# A nanobody against an actinomycete carrier domain

The target is a carrier domain-containing protein from Actinomycetes; the sequence shown may be just one domain of it.

Target sequence: MSDTADRIVASWQKVLDAPEVTDDDDFFELGGNSIMVTRIVSYLRRELGVEVDMLQVWDTPTFGEFRAAVEKLVEGNR

Starting nanobody: QVQLVESGGGLVQPGGSLRLSCAASGSGFRLLDSGWYRQAPGKQRELVAHIYFGGRINYADSVKGRFTISRDNAKNTVYLQMNSLKPEDTAVYYCNEIRLRDDAEEYLEEDMTFSWGQGTQVTVSS

Backbone model:
Amino acid sequence: MSDTADRIVASWQKVLDAPEVTDDDDFFELGGNSIMVTRIVSYLRRELGVEVDMLQVWDTPTFGEFRAAVEKLVEGNR
Amino acid sequence: QVQLVESGGGLVQPGGSLRLSCAASGSGFRLLDSGWYRQAPGKQRELVAHIYFGGRINYADSVKGRFTISRDNAKNTVYLQMNSLKPEDTAVYYCNEIRLRDDAEEYLEEDMTFSWGQGTQVTVSS
Repeated sequence: MSDTADRIVASWQKVLDAPEVTDDDDFFELGGNSIMVTRIVSYLRRELGVEVDMLQVWDTPTFGEFRAAVEKLVEGNR
Repeated sequence: QVQLVESGGGLVQPGGSLRLSCAASGSGFRLLDSGWYRQAPGKQRELVAHIYFGGRINYADSVKGRFTISRDNAKNTVYLQMNSLKPEDTAVYYCNEIRLRDDAEEYLEEDMTFSWGQGTQVTVSS
């Protein structure tokens, strides 16, 4: 079973069609848009059972920040 | 049905200015993302400027300081003010938008529409 971090990075890799995503990558510089945000939110709902706010990416635009925010949601969802 | 109507292109001398407009006709939606892209002959379409949901604005490095994107939500219109134009800016300029139905209660992809305009030619030449 993949850990939580693996599923979070996969959400960006798959939705942005970006095989390499590092903590410093910015969602919008990778070509992200609002439809892609909805796809990431849906992916994480399915894979991790968490409800990520549509605005989360704007508050945490780098992958490292986004992952940390989602990990916190997963911890609170126990 | 909502349609994108572009205007403001034309022929201009180097150093000149143009203001592009992209109006979304109709009602029953709100804008999430709005952007301007351009395509020169033989090249791929590239980002020029974009306003995202939440207000973030990005510019291509080649236009920073010369172009300004803005949006009038009351008119559902996006503008691109282009100053200090160069021959390298010659291209067909396209707007795009992501819109959400006004009555949508959640941010779901099926309630969103992604659209391109037909393009407007900008030619910078003496």

The site on the target spans helix residues Phe28, Glu29, Ser34, Ile35, Thr38, Arg39 and Trp58, and loop residues Asp26, Gly31 to Asn33, Met54, Leu55 and Pro61. Numbering runs sequentially along each chain, without an antibody scheme.

All structures and outcomes here are model predictions, untested by experiment. Each trial mutates the nanobody and is compared with the working design, the best so far.

## Trial 1

Q: Arg56 in CDR2 forms a salt bridge with target Asp26 and rests on Phe28, while Ile98 in CDR3 lies against target Asn33 and Ile35. What do Arg56Tyr and Ile98Phe do?

A: The pair is predicted to be very damaging, and no reliable binding mode emerges. The lost charge, crowding at position 98, or both could be responsible.

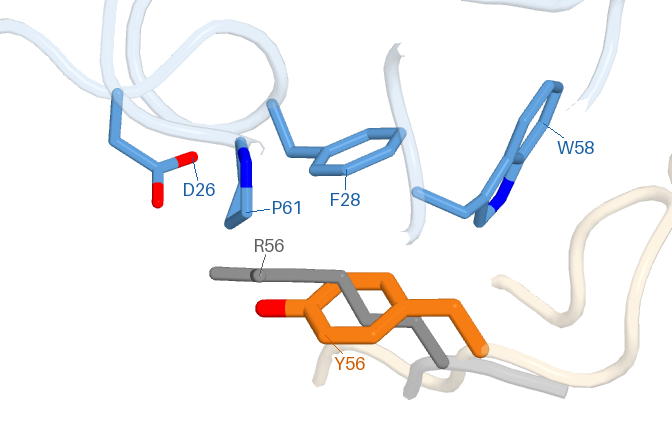
Arg56Tyr near target Asp26 and Phe28, with the old side chain gray, the new one orange and target residues blue. Dashes in these pictures mark polar contacts in a single prediction; some don't hold up in repeat predictions, and the text doesn't count them.

## Trial 2

Q: Gly54 in CDR2 grazes target Trp58, and Phe114 in CDR3 grazes target Ile35. How do Gly54Leu and Phe114Tyr fare?

A: They are predicted to be tolerated but are not kept. Both new side chains pack against those neighbors, yet binder Tyr52 loses Trp58, perhaps cancelling any gain.

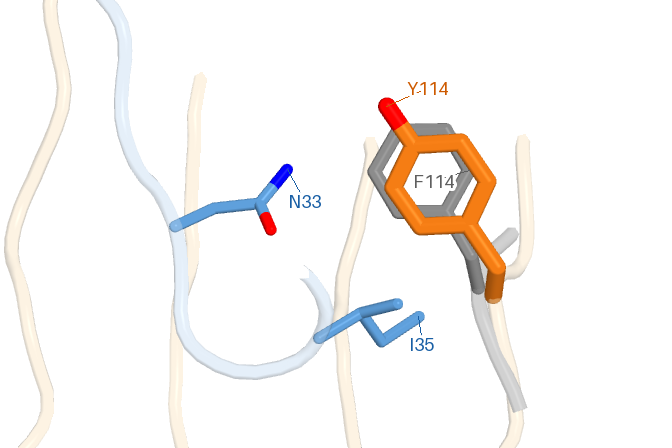
Phe114Tyr beside target Asn33 and Ile35.

## Trial 3

Q: What happens with Ile98Met alone, where isoleucine meets target Asn33 and Ile35?

A: It comes out far behind in the prediction, with no dependable placement on the target. Methionine is also hydrophobic, so isoleucine's compact, branched shape probably matters.

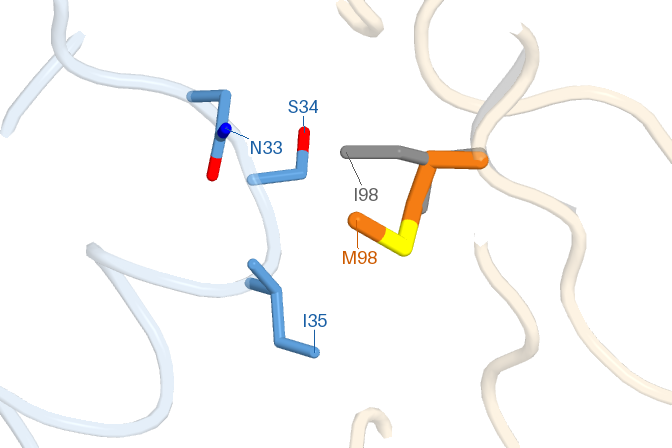
Ile98Met with target Asn33, Ser34 and Ile35.

## Trial 4

Q: Tyr52 in CDR2 contacts target Phe28 and Trp58, and Tyr107 in CDR3 contacts target Met54. What follows from Tyr52Ile and Tyr107Val?

A: The prediction is about level, so the working design stays. Ile52 keeps both partners and adds Asn33, and Val107 still reaches Met54. Elsewhere, binder His50 gains target Gly31, Asn58 gains Phe28, and Phe53 loses Leu55. Aliphatic side chains apparently can replace these rings.

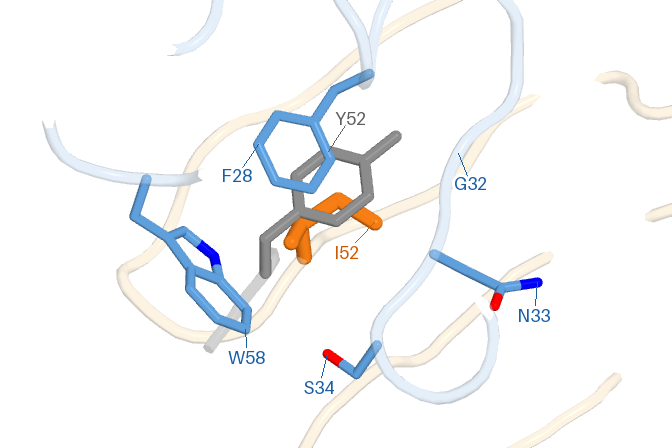
Tyr52Ile among target Phe28, Asn33 and Trp58.

## Trial 5

Q: How does Ile98Ala affect the contact with target Asn33 and Ile35?

A: It is predicted to be damaging and leaves the docking uncertain. A lone methyl group likely cannot fill the space isoleucine occupies.

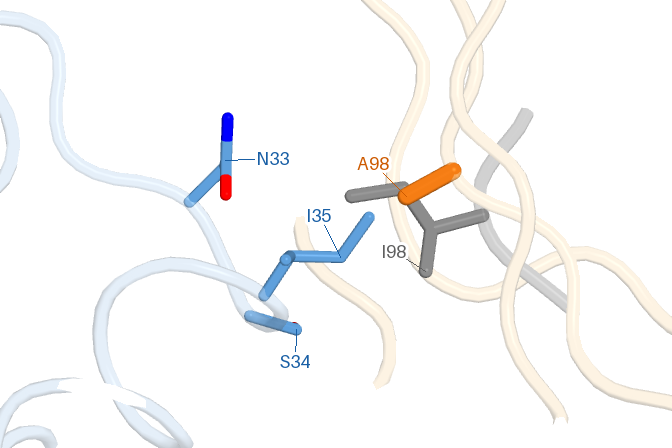
Ile98Ala with target Asn33, Ser34 and Ile35.

## Trial 6

Q: Asp33 in CDR1 hydrogen-bonds to the side chain and backbone of target Ser34, and Arg56 pairs with target Asp26. What about Asp33Gly with Arg56Trp?

A: This variant falls far behind in the prediction, without a credible complex. Glycine cannot make aspartate's hydrogen bonds, nor tryptophan a salt bridge; either loss might explain it.

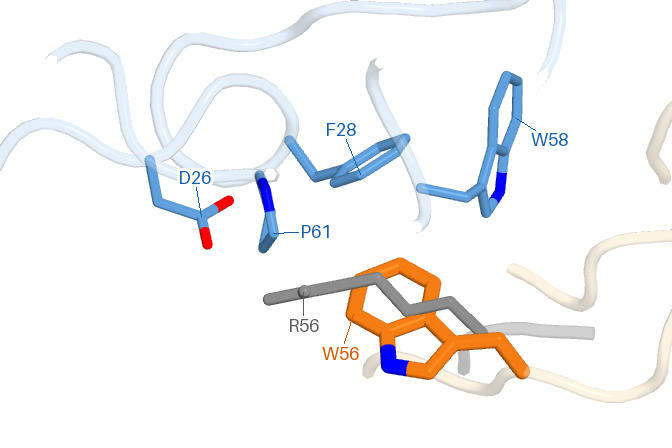
Arg56Trp, laid onto the earlier design's pose, near target Asp26, Phe28 and Trp58.

## Trial 7

Q: Glu109 in CDR3 lies against target Ile35 and forms a salt bridge with Arg39. What does Glu109Asp do?

A: The mutation is predicted to be damaging, and the nanobody's position becomes uncertain. The charge is unchanged, which suggests that glutamate's extra reach matters.

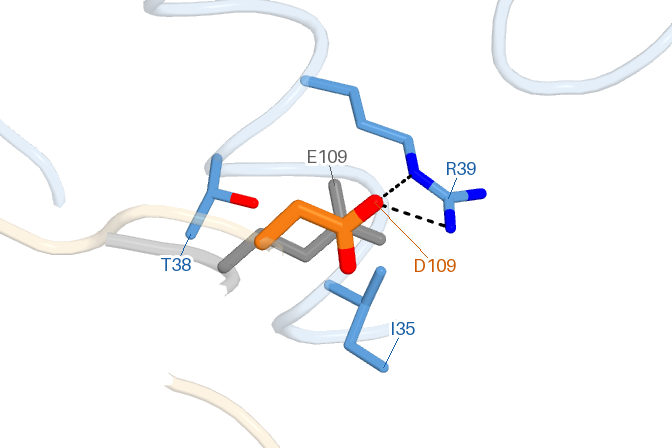
Glu109Asp near target Ile35, Thr38 and Arg39.

## Trial 8

Q: Tyr52 sits on target Phe28 and Trp58, while Asn58 in CDR2 only brushes Phe28. How do Tyr52Phe and Asn58His fare?

A: They come out ahead in the prediction and enter the working design. Phe52 contacts Phe28 and Asn33, and His58 packs against Phe28 and Glu29. Binder His50 also gains Asn33, and Arg56 gains Trp58. Fuller coverage of Phe28 may help, though neither mutation can be credited alone.

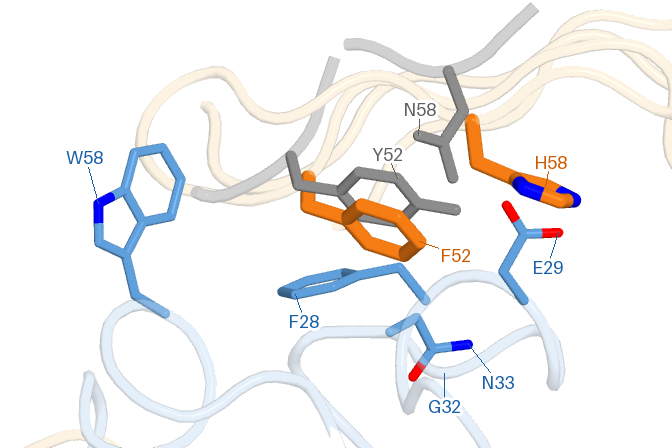
Tyr52Phe and Asn58His around target Phe28, Glu29, Asn33 and Trp58.

## Trial 9

Q: Phe53 in CDR2 now rests on target Leu55. What comes of Phe53Tyr?

A: It is predicted to be tolerated and is not adopted. The ring still meets Leu55, and binder Lys64 gains a salt bridge with target Glu29. The added hydroxyl seems to matter little.

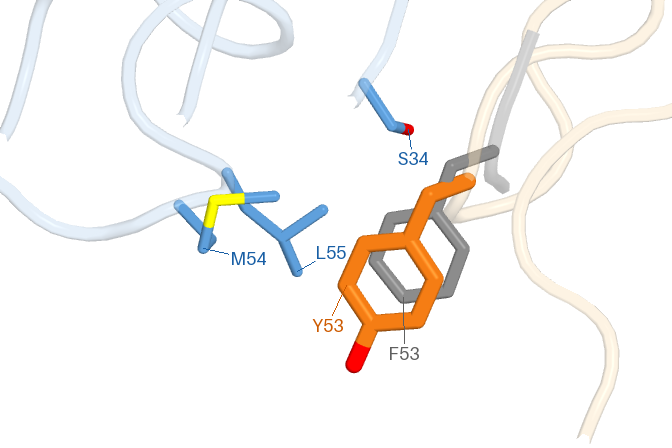
Phe53Tyr near target Met54 and Leu55.

## Trial 10

Q: In the working design, Phe114 packs against target Ile35. What is the effect of Phe114Glu?

A: The change is predicted to be advantageous and is carried forward. Glu114 hardly reaches Ile35, so the contacts do not explain the gain.

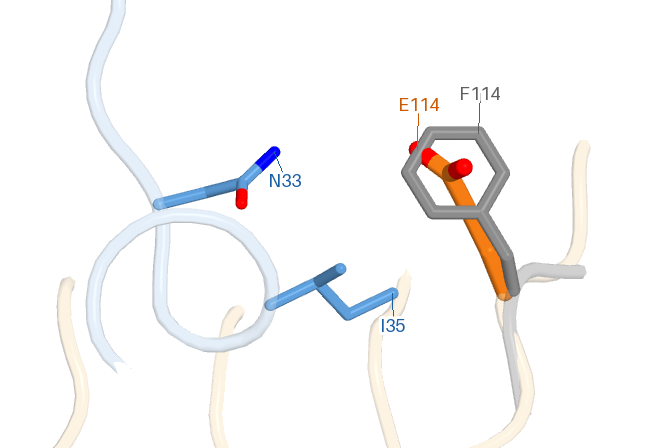
Phe114Glu beside target Asn33 and Ile35.

## Trial 11

Q: Leu108 in CDR3 skims target Thr38. How does Leu108Thr compare?

A: The prediction is essentially unchanged, and leucine stays. Threonine makes equally faint contact, suggesting that this position contributes little.

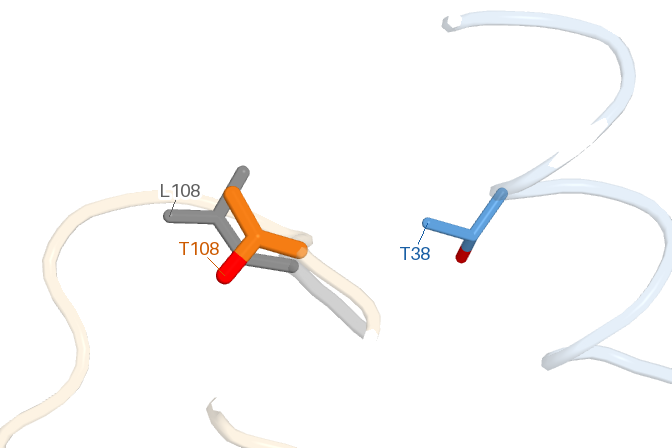
Leu108Thr near target Thr38.

## Trial 12

Q: Asp33 hydrogen-bonds to target Ser34, and Arg56 now lies across target Phe28 and Trp58. What do Asp33Glu and Arg56Ile do?

A: Together they come out behind in the prediction. Glu33 keeps both hydrogen bonds but packs on target Asn33 instead of Ser34, while Ile56 retains only Trp58. Neighboring contacts shift too, with binder Leu32 leaving Ser34. Reduced coverage of Phe28 or the longer acid could be the cost.

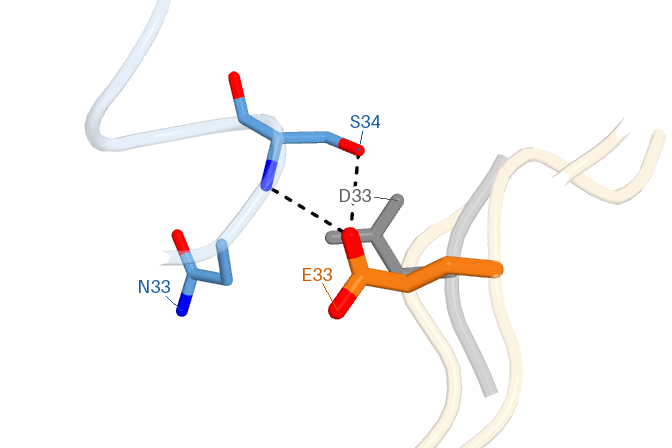
Asp33Glu beside target Asn33 and Ser34.

## Trial 13

Q: Ile98 contacts target Asn33 and Ile35, and Leu108 skims Thr38. What results from Ile98Thr with Leu108Glu?

A: The combination is predicted to be severely damaging. Thr98 keeps Ile35 but loses Asn33, while Glu108 remains peripheral. Given the earlier trials, the smaller, polar residue at 98 is the likelier cause, though it is not isolated here.

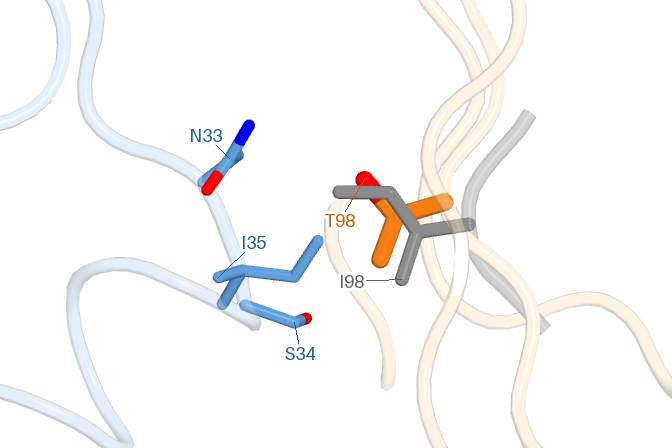
Ile98Thr with target Asn33, Ser34 and Ile35.

## Trial 14

Q: Leu32 in CDR1 packs against target Ser34, and Glu114 grazes target Ile35. How do Leu32Ile and Glu114Ser fare?

A: The prediction puts them behind. Ile32 largely withdraws from Ser34, and Ser114 touches as little as glutamate does. Looser packing or the lost charge may be responsible.

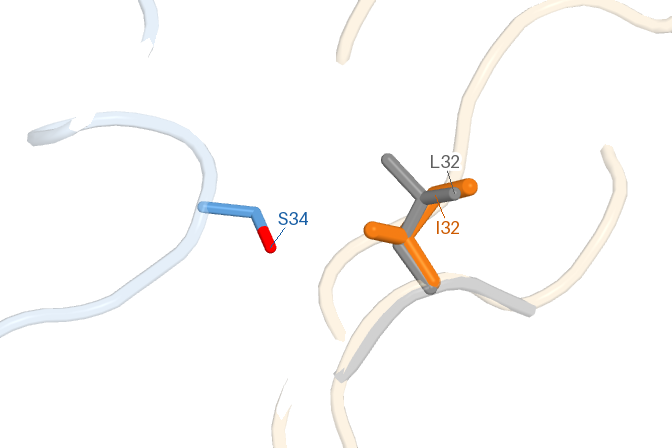
Leu32Ile next to target Ser34.

## Trial 15

Q: Gly54 scarcely meets target Trp58, and Leu108 scarcely meets target Thr38. What happens with Gly54Thr and Leu108Ala?

A: The pair is predicted to be advantageous and joins the working design. Thr54 packs against Trp58 and hydrogen-bonds to it, while Ala108 makes no lasting contact. Binder Phe52 shifts from Asn33 to Trp58, His50 loses Asn33, and Leu32 loses Ser34. The new hydrogen bond is a plausible reason, but alanine may contribute.

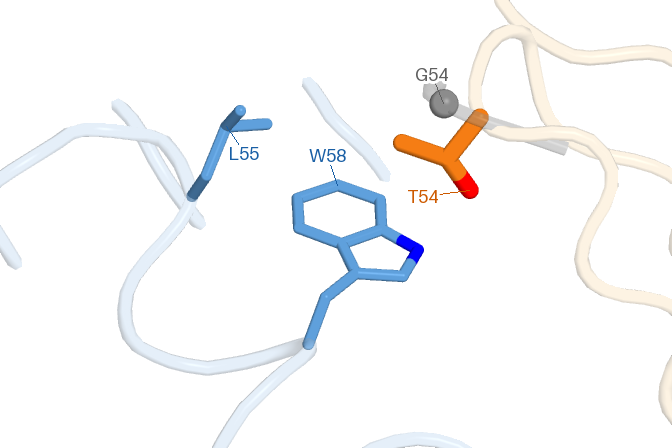
Gly54Thr near target Leu55 and Trp58.

## Trial 16

Q: Phe52 and Arg56 both cover target Phe28 and Trp58. What follows from Phe52Asp and Arg56Gly?

A: They come out far behind in the prediction. Asp52 keeps both partners and even hydrogen-bonds to Trp58, but Gly56 loses contact and binder His58 leaves Glu29. Burying an acid against aromatic rings while removing arginine's long side chain probably outweighs that bond.

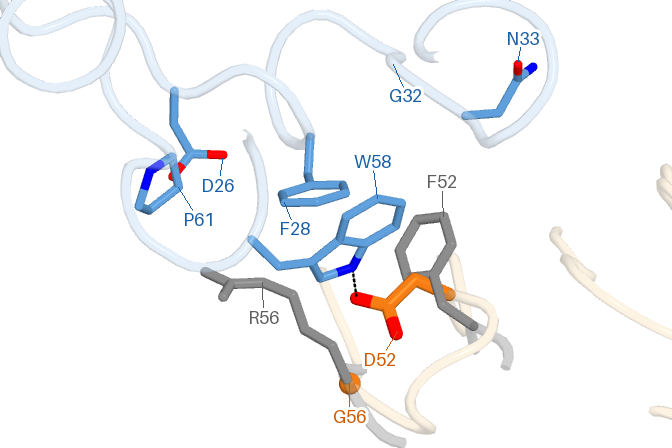
Phe52Asp and Arg56Gly around target Asp26, Phe28 and Trp58.

## Trial 17

Q: Phe53 contacts target Leu55 and Trp58, and His58 contacts target Phe28 and Glu29. What do Phe53Ile and His58Asn do?

A: A heavily damaging effect is predicted. Ile53 loses Leu55, and Asn58 trades packing on Phe28 for a hydrogen bond to its backbone. Binder Phe52 and Arg56 both leave Trp58, although Arg56 regains the Asp26 salt bridge. The polar gains apparently cannot replace the lost packing.

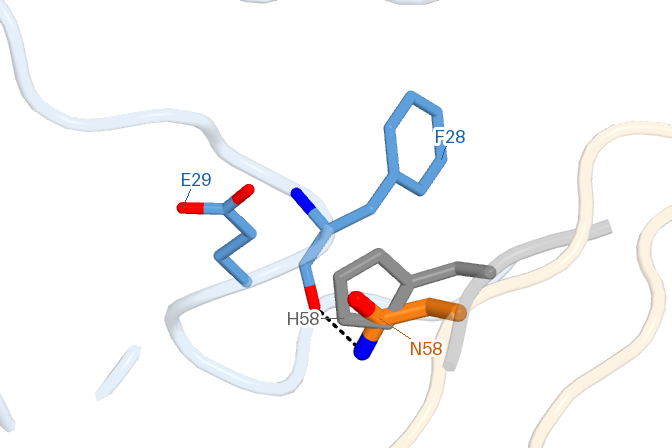
His58Asn beside target Phe28 and Glu29.

## Trial 18

Q: Thr54 packs against target Trp58 and hydrogen-bonds to it. How does Thr54Phe compare?

A: It lands far behind in the prediction. Phe54 touches both Leu55 and Trp58 but cannot keep the hydrogen bond. That loss, perhaps with crowding by the ring, is the likely cost.

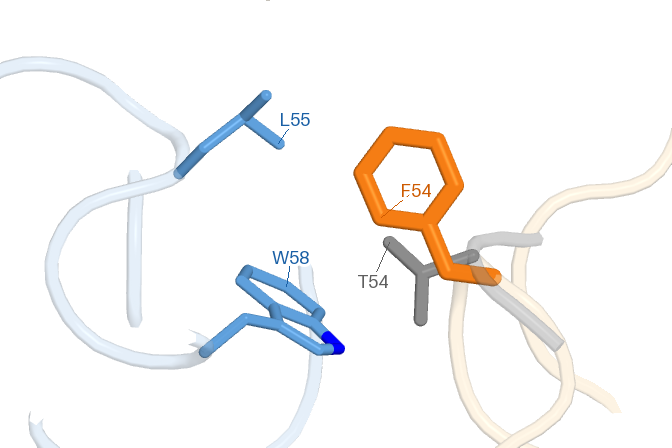
Thr54Phe near target Leu55 and Trp58.

## The final design

The best design overall carries Tyr52Phe, Gly54Thr, Asn58His, Leu108Ala and Phe114Glu. It comes out far ahead of the start in the prediction, with a confidently modelled interface.

Final sequence: QVQLVESGGGLVQPGGSLRLSCAASGSGFRLLDSGWYRQAPGKQRELVAHIFFTGRIHYADSVKGRFTISRDNAKNTVYLQMNSLKPEDTAVYYCNEIRLRDDAEEYAEEDMTESWGQGTQVTVSS

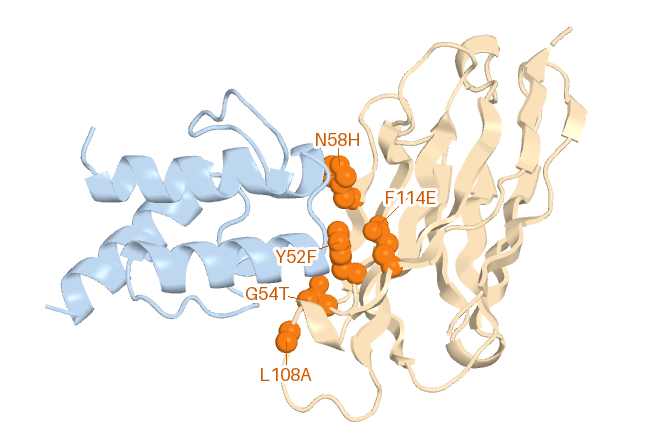
The final complex, with the target pale blue, the binder pale orange and side chains that differ from the start as orange spheres.

## What this target wants from a binder

The predictions favor close packing by CDR2 over target Phe28, Leu55 and Trp58. That means a hydrophobe at binder position 52, an aromatic ring at 53, a small hydrogen-bonding threonine at 54, the long Arg56, and His58 against Phe28, though several of these were changed only in pairs.

Around target Asn33 to Arg39, they favor Asp33 bonding to Ser34, the branched Ile98 against Asn33 and Ile35, and Glu109 reaching Arg39. Binder Met112 covers Ile35 and Thr38 but is never varied, and tyrosine or valine at 107 can meet target Met54. At the edge, position 108 appears permissive, and glutamate is preferred to phenylalanine at 114.

The predictions argue against replacing Ile98, shortening Glu109, putting phenylalanine at 54, or giving up packing on Phe28 and Trp58 for an extra polar contact.